# Redesigning an antibody against a Vibrio Cro/CI family regulator

The target is a Cro/CI family transcriptional regulator from Vibrio: MNKLREFLNGLSPIDQSQFATDCGTTIASLRTAISKKSKLGAALCMKIEVQSHQKVTRLDLLSTTDCLAIWPNEFNRSNLELNL

The starting antibody Fv, numbered sequentially along each chain, is: VH: EVQLVESGAEVKKPGASVKVSCKASGYNFTIGQIHWVRQAPGQRLEWMGWINPLLDITKYSQKFQDRVTITRDTSASTAYMELSSLRSEDTAIYYCARYVVYLDDETESGDTINEWYWGQGTLVTVSS VL: QSALTQPASVSGSPGQSITISCTGTSSDIGSLNYVSWFQQHPGKAPKLMLYDVSKRPSGVSSRFSGSKSGNTASLTISGLQAEDEADYYCSSLTISSKLVFGGGTKLTVL

Backbone model:
Amino acid sequence: MNKLREFLNGLSPIDQSQFATDCGTTIASLRTAISKKSKLGAALCMKIEVQSHQKVTRLDLLSTTDCLAIWPNEFNRSNLELNL
Amino acid sequence: EVQLVESGAEVKKPGASVKVSCKASGYNFTIGQIHWVRQAPGQRLEWMGWINPLLDITKYSQKFQDRVTITRDTSASTAYMELSSLRSEDTAIYYCARYVVYLDDETESGDTINEWYWGQGTLVTVSS
Amino acid sequence: QSALTQPASVSGSPGQSITISCTGTSSDIGSLNYVSWFQQHPGKAPKLMLYDVSKRPSGVSSRFSGSKSGNTASLTISGLQAEDEADYYCSSLTISSKLVFGGGTKLTVL
């Protein structure tokens, strides 16, 4: 959530609202979720990754455990255990 | 404390270019926008453009877009404004300013706080 | 981008209230609520007095208030004091994520 907060803080209020709309939500909802440290849904996390041009990733928003469970083909233990 | 320190005064001839620097301290440089605003003697504030240092994205005033380039060096926590093809009417004080919109961590309402922090200004004089 | 329209000057006596207007268009003030007001004393950088139409930053006196109706935003200073004598600029974000300033208003305290 810190990465999402930093990303939004670099945008004007208009661009923040447009970003949220492009993700299928509202900026008020995103701000509330950040403030309350609420867990975001998988679809929203994916849209945030796409719309931020990967400046905010699904791993920035969800735990490794959640990403492994939701996207097992993109996040497997072998890929996440590589520390090269 | 947040500080923006601009480079020193410049004297230029018509047709030259000037590059003003804005060194930031006291915060994470990538958070917020850096705006450039100029003020000719006795005149109004004019917005020139902004940069998002995290994304390296810029927006320019239509008036200046053909002559201004705004850049940053994140490792030096410094933003730059370069104005080319200088004319006498470009004589002005050039300000950098940080603009940030962030959540009020004191509430769970999603309220935001706006902050503006200004550099001291850089006098650029264009004369023959 | 068009500048926002402000009166060139306003004046008031100590203790009075004054209002400074700032008129824009549907592309800025009319459709958005991102109006700011800056105070500038001679030789100084601007200081933020209000943002988002009516919100005060920490440390700004409650004598400063703001409102908006249609394309026009207003700054009101109550209990006018000598130190309020300065230039005042409104600004607004535009729908294209740019910033526009007003022409400025010189406040004289008589």

All structures and binding outcomes here are computed, and none has been measured.

## Heavy Y102R

With heavy Y102R, the antibody is predicted to bind more strongly. In CDR-H3, tyrosine only grazes the target's N9, while arginine lies against it. A long, flexible side chain may fit this polar helix surface better than a rigid ring. This candidate becomes the working design.

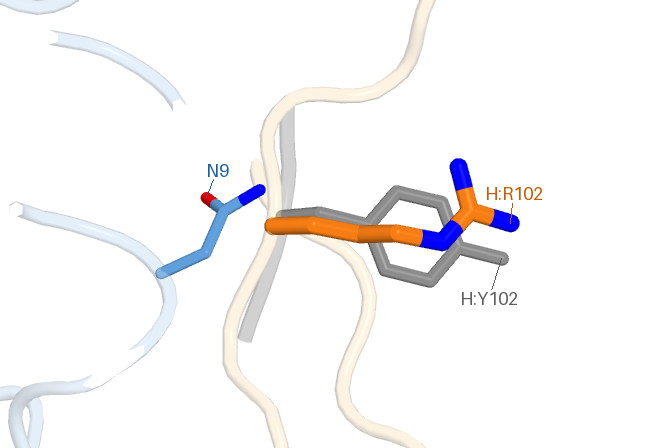
Heavy Y102R beside target N9, with the old side chain gray, the new one orange and target residues blue. These views use one predicted model apiece and draw its polar contacts as dashes; the text goes by what most predictions agree on, which may be fewer bonds.

## Heavy V100T/light L93F

For heavy V100T/light L93F, the prediction is weaker binding. Threonine trades valine's packing against target N9 for a hydrogen bond to its backbone. In CDR-L3, phenylalanine touches target S12 and P13 but gives up leucine's contact with I14. Heavy L54 and V101 also lose contacts, so the new bond may not repay the disturbed fit. Neither substitution stays.

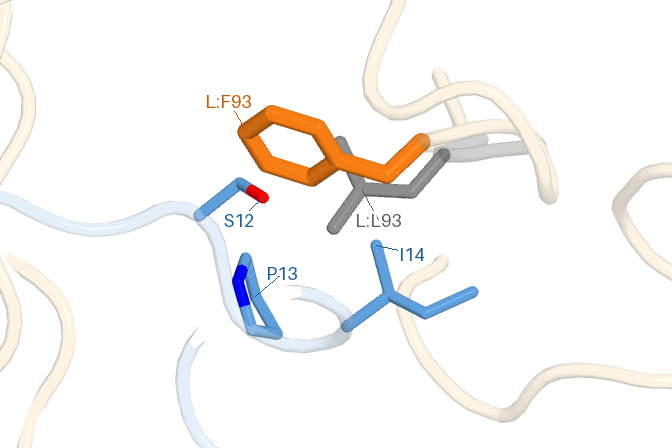
Light L93F with target S12, P13 and I14.

## Heavy Q33L/G110I

Next comes heavy Q33L/G110I, which is expected to hurt binding badly. Heavy Q33 sits lightly against target G10, S12 and D15, and heavy G110 brushes R31. The candidate has no reliable modelled position on the target, so contacts cannot show which substitution is responsible. Both are dropped.

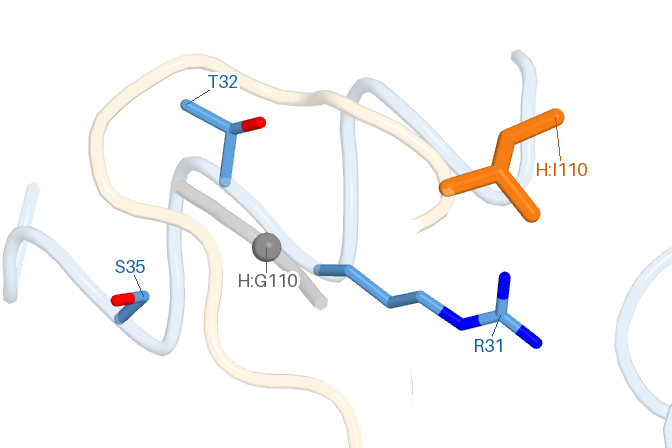
Heavy G110I laid onto the earlier design's pose, near target R31, T32 and S35.

## Heavy S109A/light I95L

Compared with the working design, heavy S109A/light I95L computes as about level. Alanine skims target T32 and S35, where serine makes no lasting contact, and either light residue just reaches target I14. These look like peripheral positions, and the working design stands.

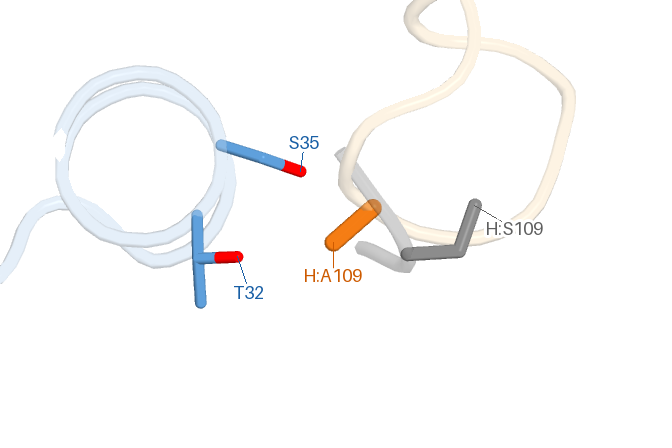
Heavy S109A near target T32 and S35.

## Heavy N52V/R102L

The heavy N52V/R102L candidate shows a large predicted loss in affinity, and no dependable complex emerges. It replaces two polar side chains with hydrophobic ones: N52 in CDR-H2, close to target G10 and L11, and R102, against target N9. Either site might need polarity. The pair is discarded.

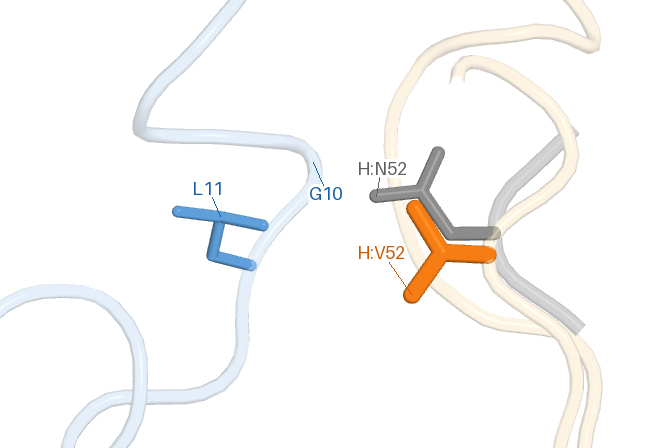
Heavy N52V with target G10 and L11.

## Heavy L103F/S109P

Heavy L103F/S109P is probably a neutral change in the model. Phenylalanine keeps leucine's contacts with target R31 and I34, reaches L8, and makes a backbone hydrogen bond to N9. Proline lightly touches target T32 and S35. There seems to be room for a ring at heavy 103, but the added contacts bring no net benefit, and neither substitution is kept.

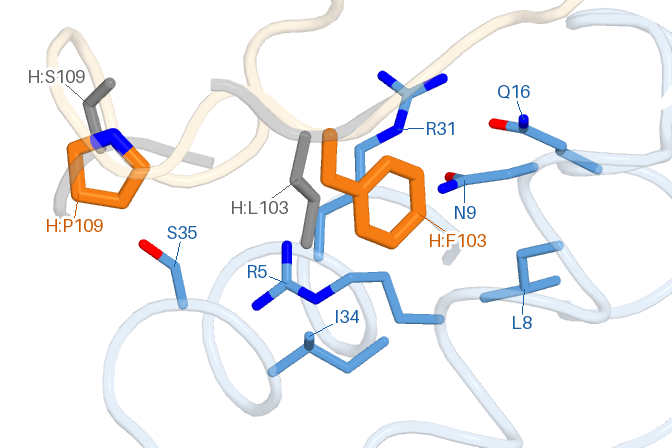
Heavy L103F/S109P with target R5, L8, N9, Q16, R31, I34 and S35.

## Heavy G32R/light Y34E

If the antibody takes heavy G32R/light Y34E, it is predicted to bind far less strongly, with no trustworthy docking. Heavy G32 lies near target G10, where arginine may be too bulky. Light Y34, in CDR-L1, covers target P13 and I14, a nonpolar patch that glutamate should suit poorly. The working design stays.

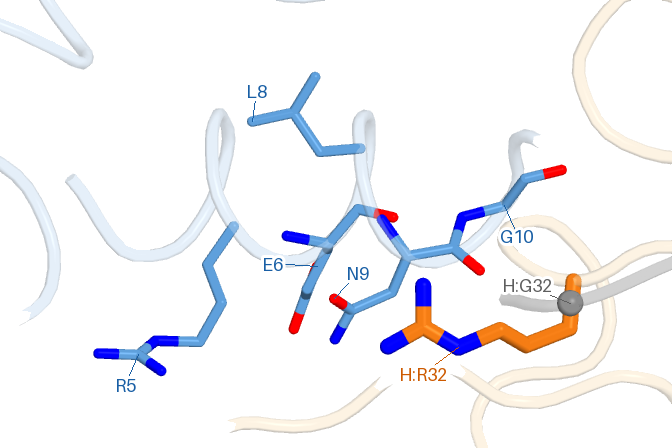
Heavy G32R laid onto the earlier design's pose, near target R5, E6, L8, N9 and G10.

## Heavy N52H/R102S

The computed call on heavy N52H/R102S is much weaker binding, and the complex cannot be placed with confidence. Both replacements are polar, so polarity alone is evidently insufficient. Histidine may crowd target G10 and L11, or serine may fall short of N9. Neither is adopted.

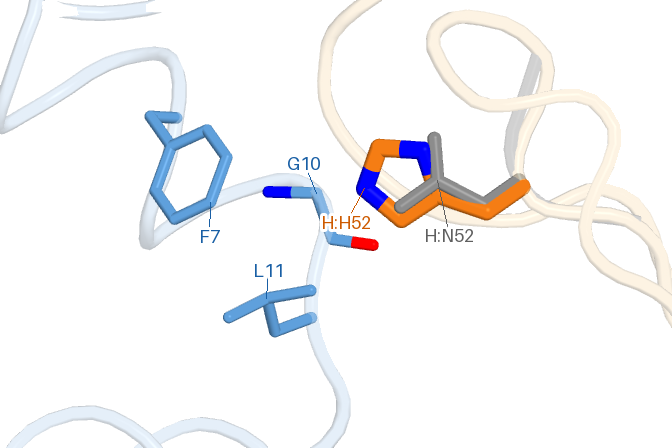
Heavy N52H laid onto the earlier design's pose, near target F7, G10 and L11.

## Heavy G32F/light Y34K

Consider heavy G32F/light Y34K, which is predicted to harm binding severely. Again no credible complex forms. Like G32R/Y34E, it puts bulk near target G10 and a charge by P13 and I14, and again the two effects cannot be separated. It is set aside.

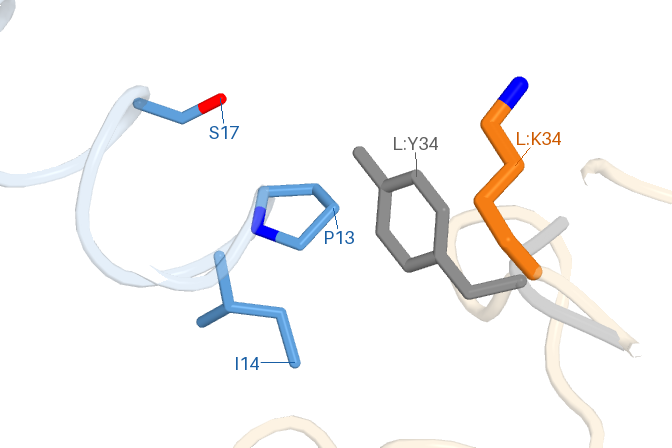
Light Y34K laid onto the earlier design's pose, near target P13, I14 and S17.

## Heavy N52I

Against the working design, heavy N52I comes out negative for predicted binding. Isoleucine presses more closely on target L11, but heavy L54 loses target K55, heavy L55 loses F7, and light S97 loses its hydrogen bond to S12. The branched side chain seems to gain one contact by displacing others. Asparagine remains.

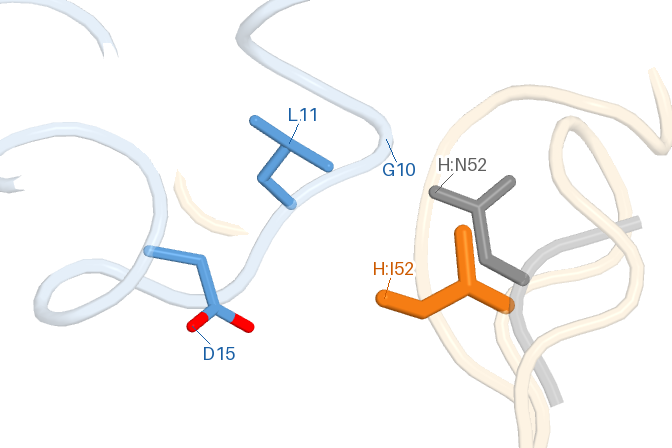
Heavy N52I with target G10, L11 and D15.

## Light Y34W

The light Y34W candidate brings a modelled loss in affinity. Tryptophan still covers target P13 and I14, but light L93 no longer reaches I14. The larger ring may upset how the two light loops share this patch, and it is not retained.

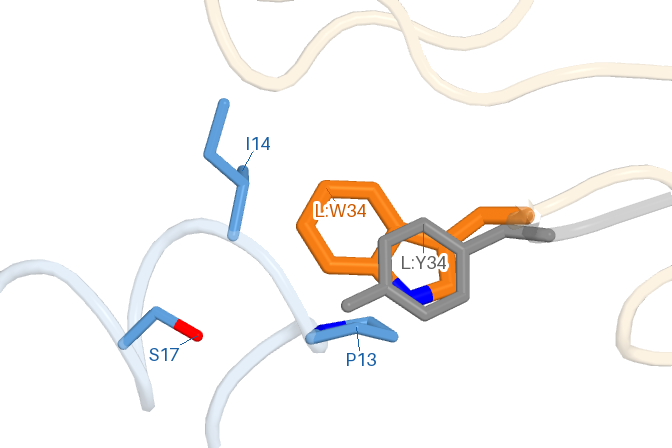
Light Y34W with target P13, I14 and S17.

## Light Y34L

Light Y34L is probably a much worse binder, by the prediction. Leucine also touches target P13 and I14, yet light L93 loses I14 and heavy R102 loses N9. With both larger and smaller replacements faring worse, tyrosine's particular shape appears to matter beyond its hydrophobicity. It stays.

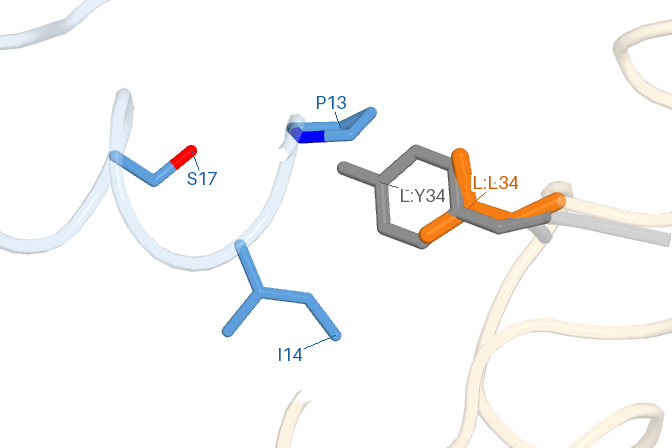
Light Y34L with target P13, I14 and S17.

## Heavy E108T

With heavy E108T, the antibody is expected to bind about as strongly as before. Glutamate rests against target K36, while threonine rests against S35. The negative charge apparently contributes little despite the nearby lysine. The working design is unchanged.

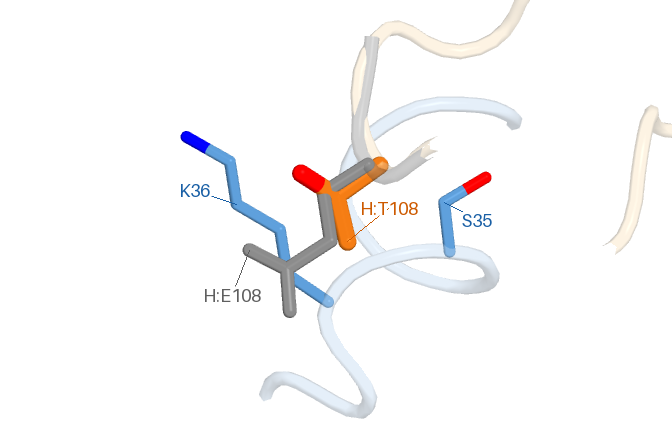
Heavy E108T with target S35 and K36.

## Heavy Q33E/L103Y

For heavy Q33E/L103Y, predicted binding is sharply weakened, leaving no reliable complex. Glutamate could repel target D15, or tyrosine's hydroxyl could sit poorly near target R31 and I34. Both candidates that replace heavy Q33 fare badly, which casts suspicion there without isolating it. Both substitutions are dropped.

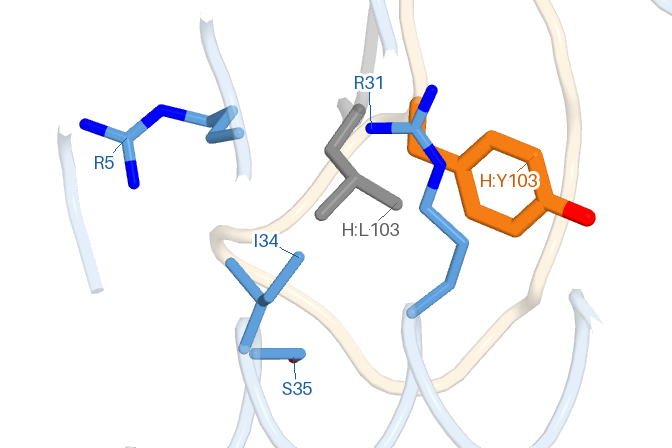
Heavy L103Y with target R5, R31, I34 and S35.

## Heavy I31V/L103M

Now take heavy I31V/L103M, which is predicted to help binding. In CDR-H1, valine keeps isoleucine's contacts with target E6 and N9, and methionine keeps leucine's with R31 and I34. These unchanged contacts do not explain the gain, though a trimmer valine or a more pliable methionine might fit more comfortably. Both join the working design.

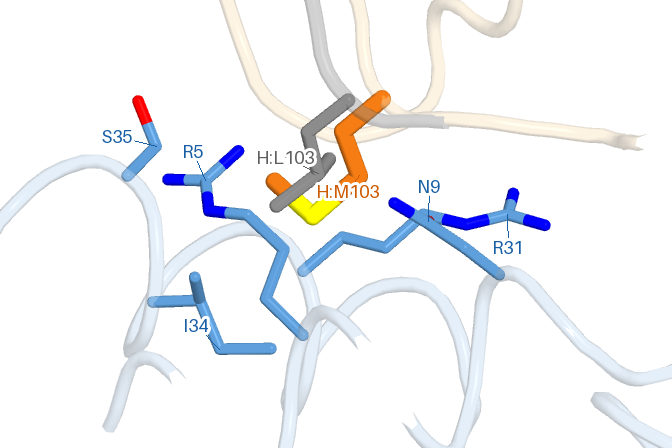
Heavy L103M with target R5, N9, R31, I34 and S35.

## Heavy L54N/V101N

Computed against the updated working design, heavy L54N/V101N is positive for binding. Heavy N54 gives up leucine's contact with target F7, but stays against K55 and adds a backbone hydrogen bond to it. Heavy N101 preserves valine's contact with target P13 and backbone bond to Q16, while heavy Y99 gains contact with S12. Small amides plausibly suit these partly polar surroundings, though neither can take sole credit. Both carry forward.

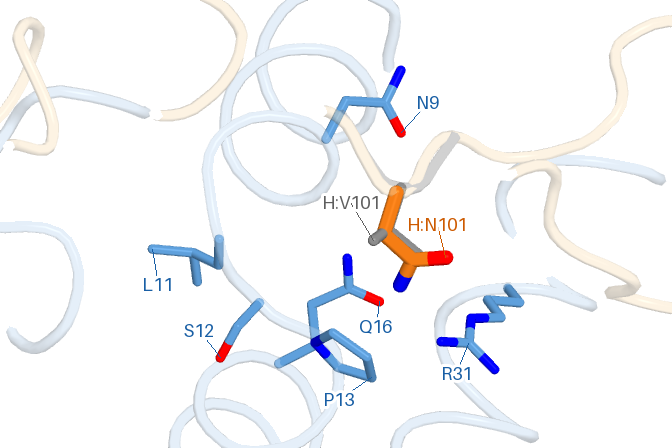
Heavy V101N with target N9, L11, S12, P13, Q16 and R31.

## Heavy G110I/N114D

The heavy G110I/N114D candidate gives a predicted gain in affinity. Where glycine only brushes target R31, isoleucine nestles against R31 and T32, whose side chains offer nonpolar carbon surface. Heavy 114 has no persistent target contact as either residue. Heavy N101 gains another hydrogen bond to target Q16, while heavy M103 loses a backbone bond to N9.

The new packing is a plausible cause, though an indirect effect of N114D is possible. This result also points to Q33L as the likelier trouble in Q33L/G110I, albeit in a different background. G110I and N114D are both kept.

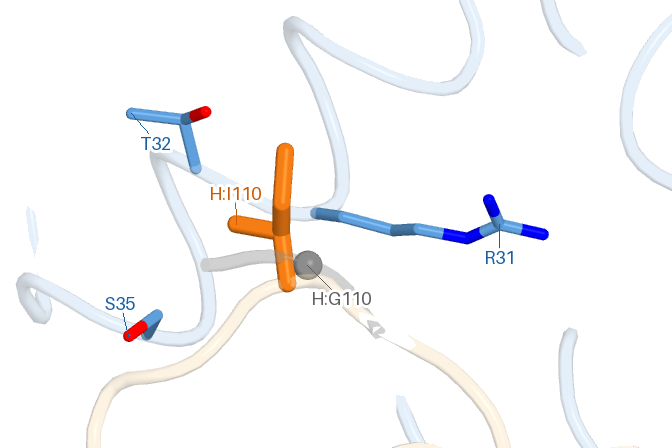
Heavy G110I with target R31, T32 and S35.

## The final design

The best design overall carries heavy I31V/L54N/V101N/Y102R/L103M/G110I/N114D and the original light chain. It is predicted to bind far better than the start, through a confidently modelled interface.

Its sequence is: VH: EVQLVESGAEVKKPGASVKVSCKASGYNFTVGQIHWVRQAPGQRLEWMGWINPNLDITKYSQKFQDRVTITRDTSASTAYMELSSLRSEDTAIYYCARYVNRMDDETESIDTIDEWYWGQGTLVTVSS VL: QSALTQPASVSGSPGQSITISCTGTSSDIGSLNYVSWFQQHPGKAPKLMLYDVSKRPSGVSSRFSGSKSGNTASLTISGLQAEDEADYYCSSLTISSKLVFGGGTKLTVL

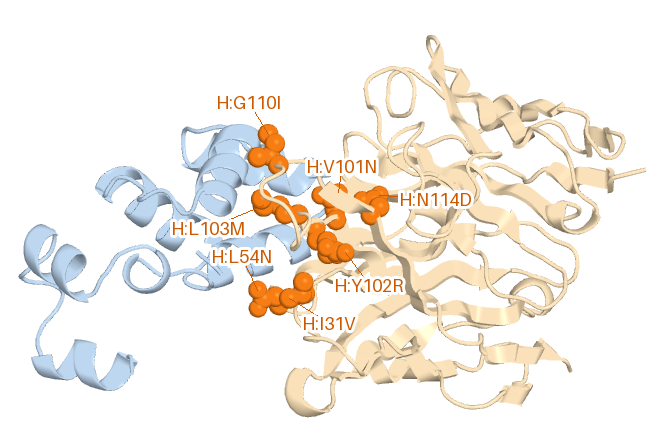
The final complex, with the target pale blue, the antibody pale orange and side chains that differ from the start as orange spheres.

## What this target wants from a binder

The predictions favor closely fitted cover over target P13 and I14: tyrosine at light 34 and leucine at light 93, with heavy Y99 and N101 also meeting P13. Around target N9, they favor small aliphatic side chains at heavy 31 and 100, plus arginine at heavy 102, the only gain traced to a single substitution. The target helix bearing R31 to S35 takes hydrophobic packing from heavy M103 and I110, supported by T112.

Polar contacts complete the modelled interface. Heavy N52 hydrogen-bonds to the backbone of target G10, heavy N101 to Q16, and light S97 to S12 and D15, while heavy D105 forms a salt bridge with R5. Heavy N54 and L55 meet target K55, and L55 also covers F7.

The predictions argue against resizing light Y34 or putting a branched hydrophobe at heavy 52. Bulk at heavy 32, replacement of heavy Q33 and charge at light 34 also look risky, although they appear only in paired substitutions. Heavy 108 and 109 and light 95 tolerate the changes tried, with little predicted reward.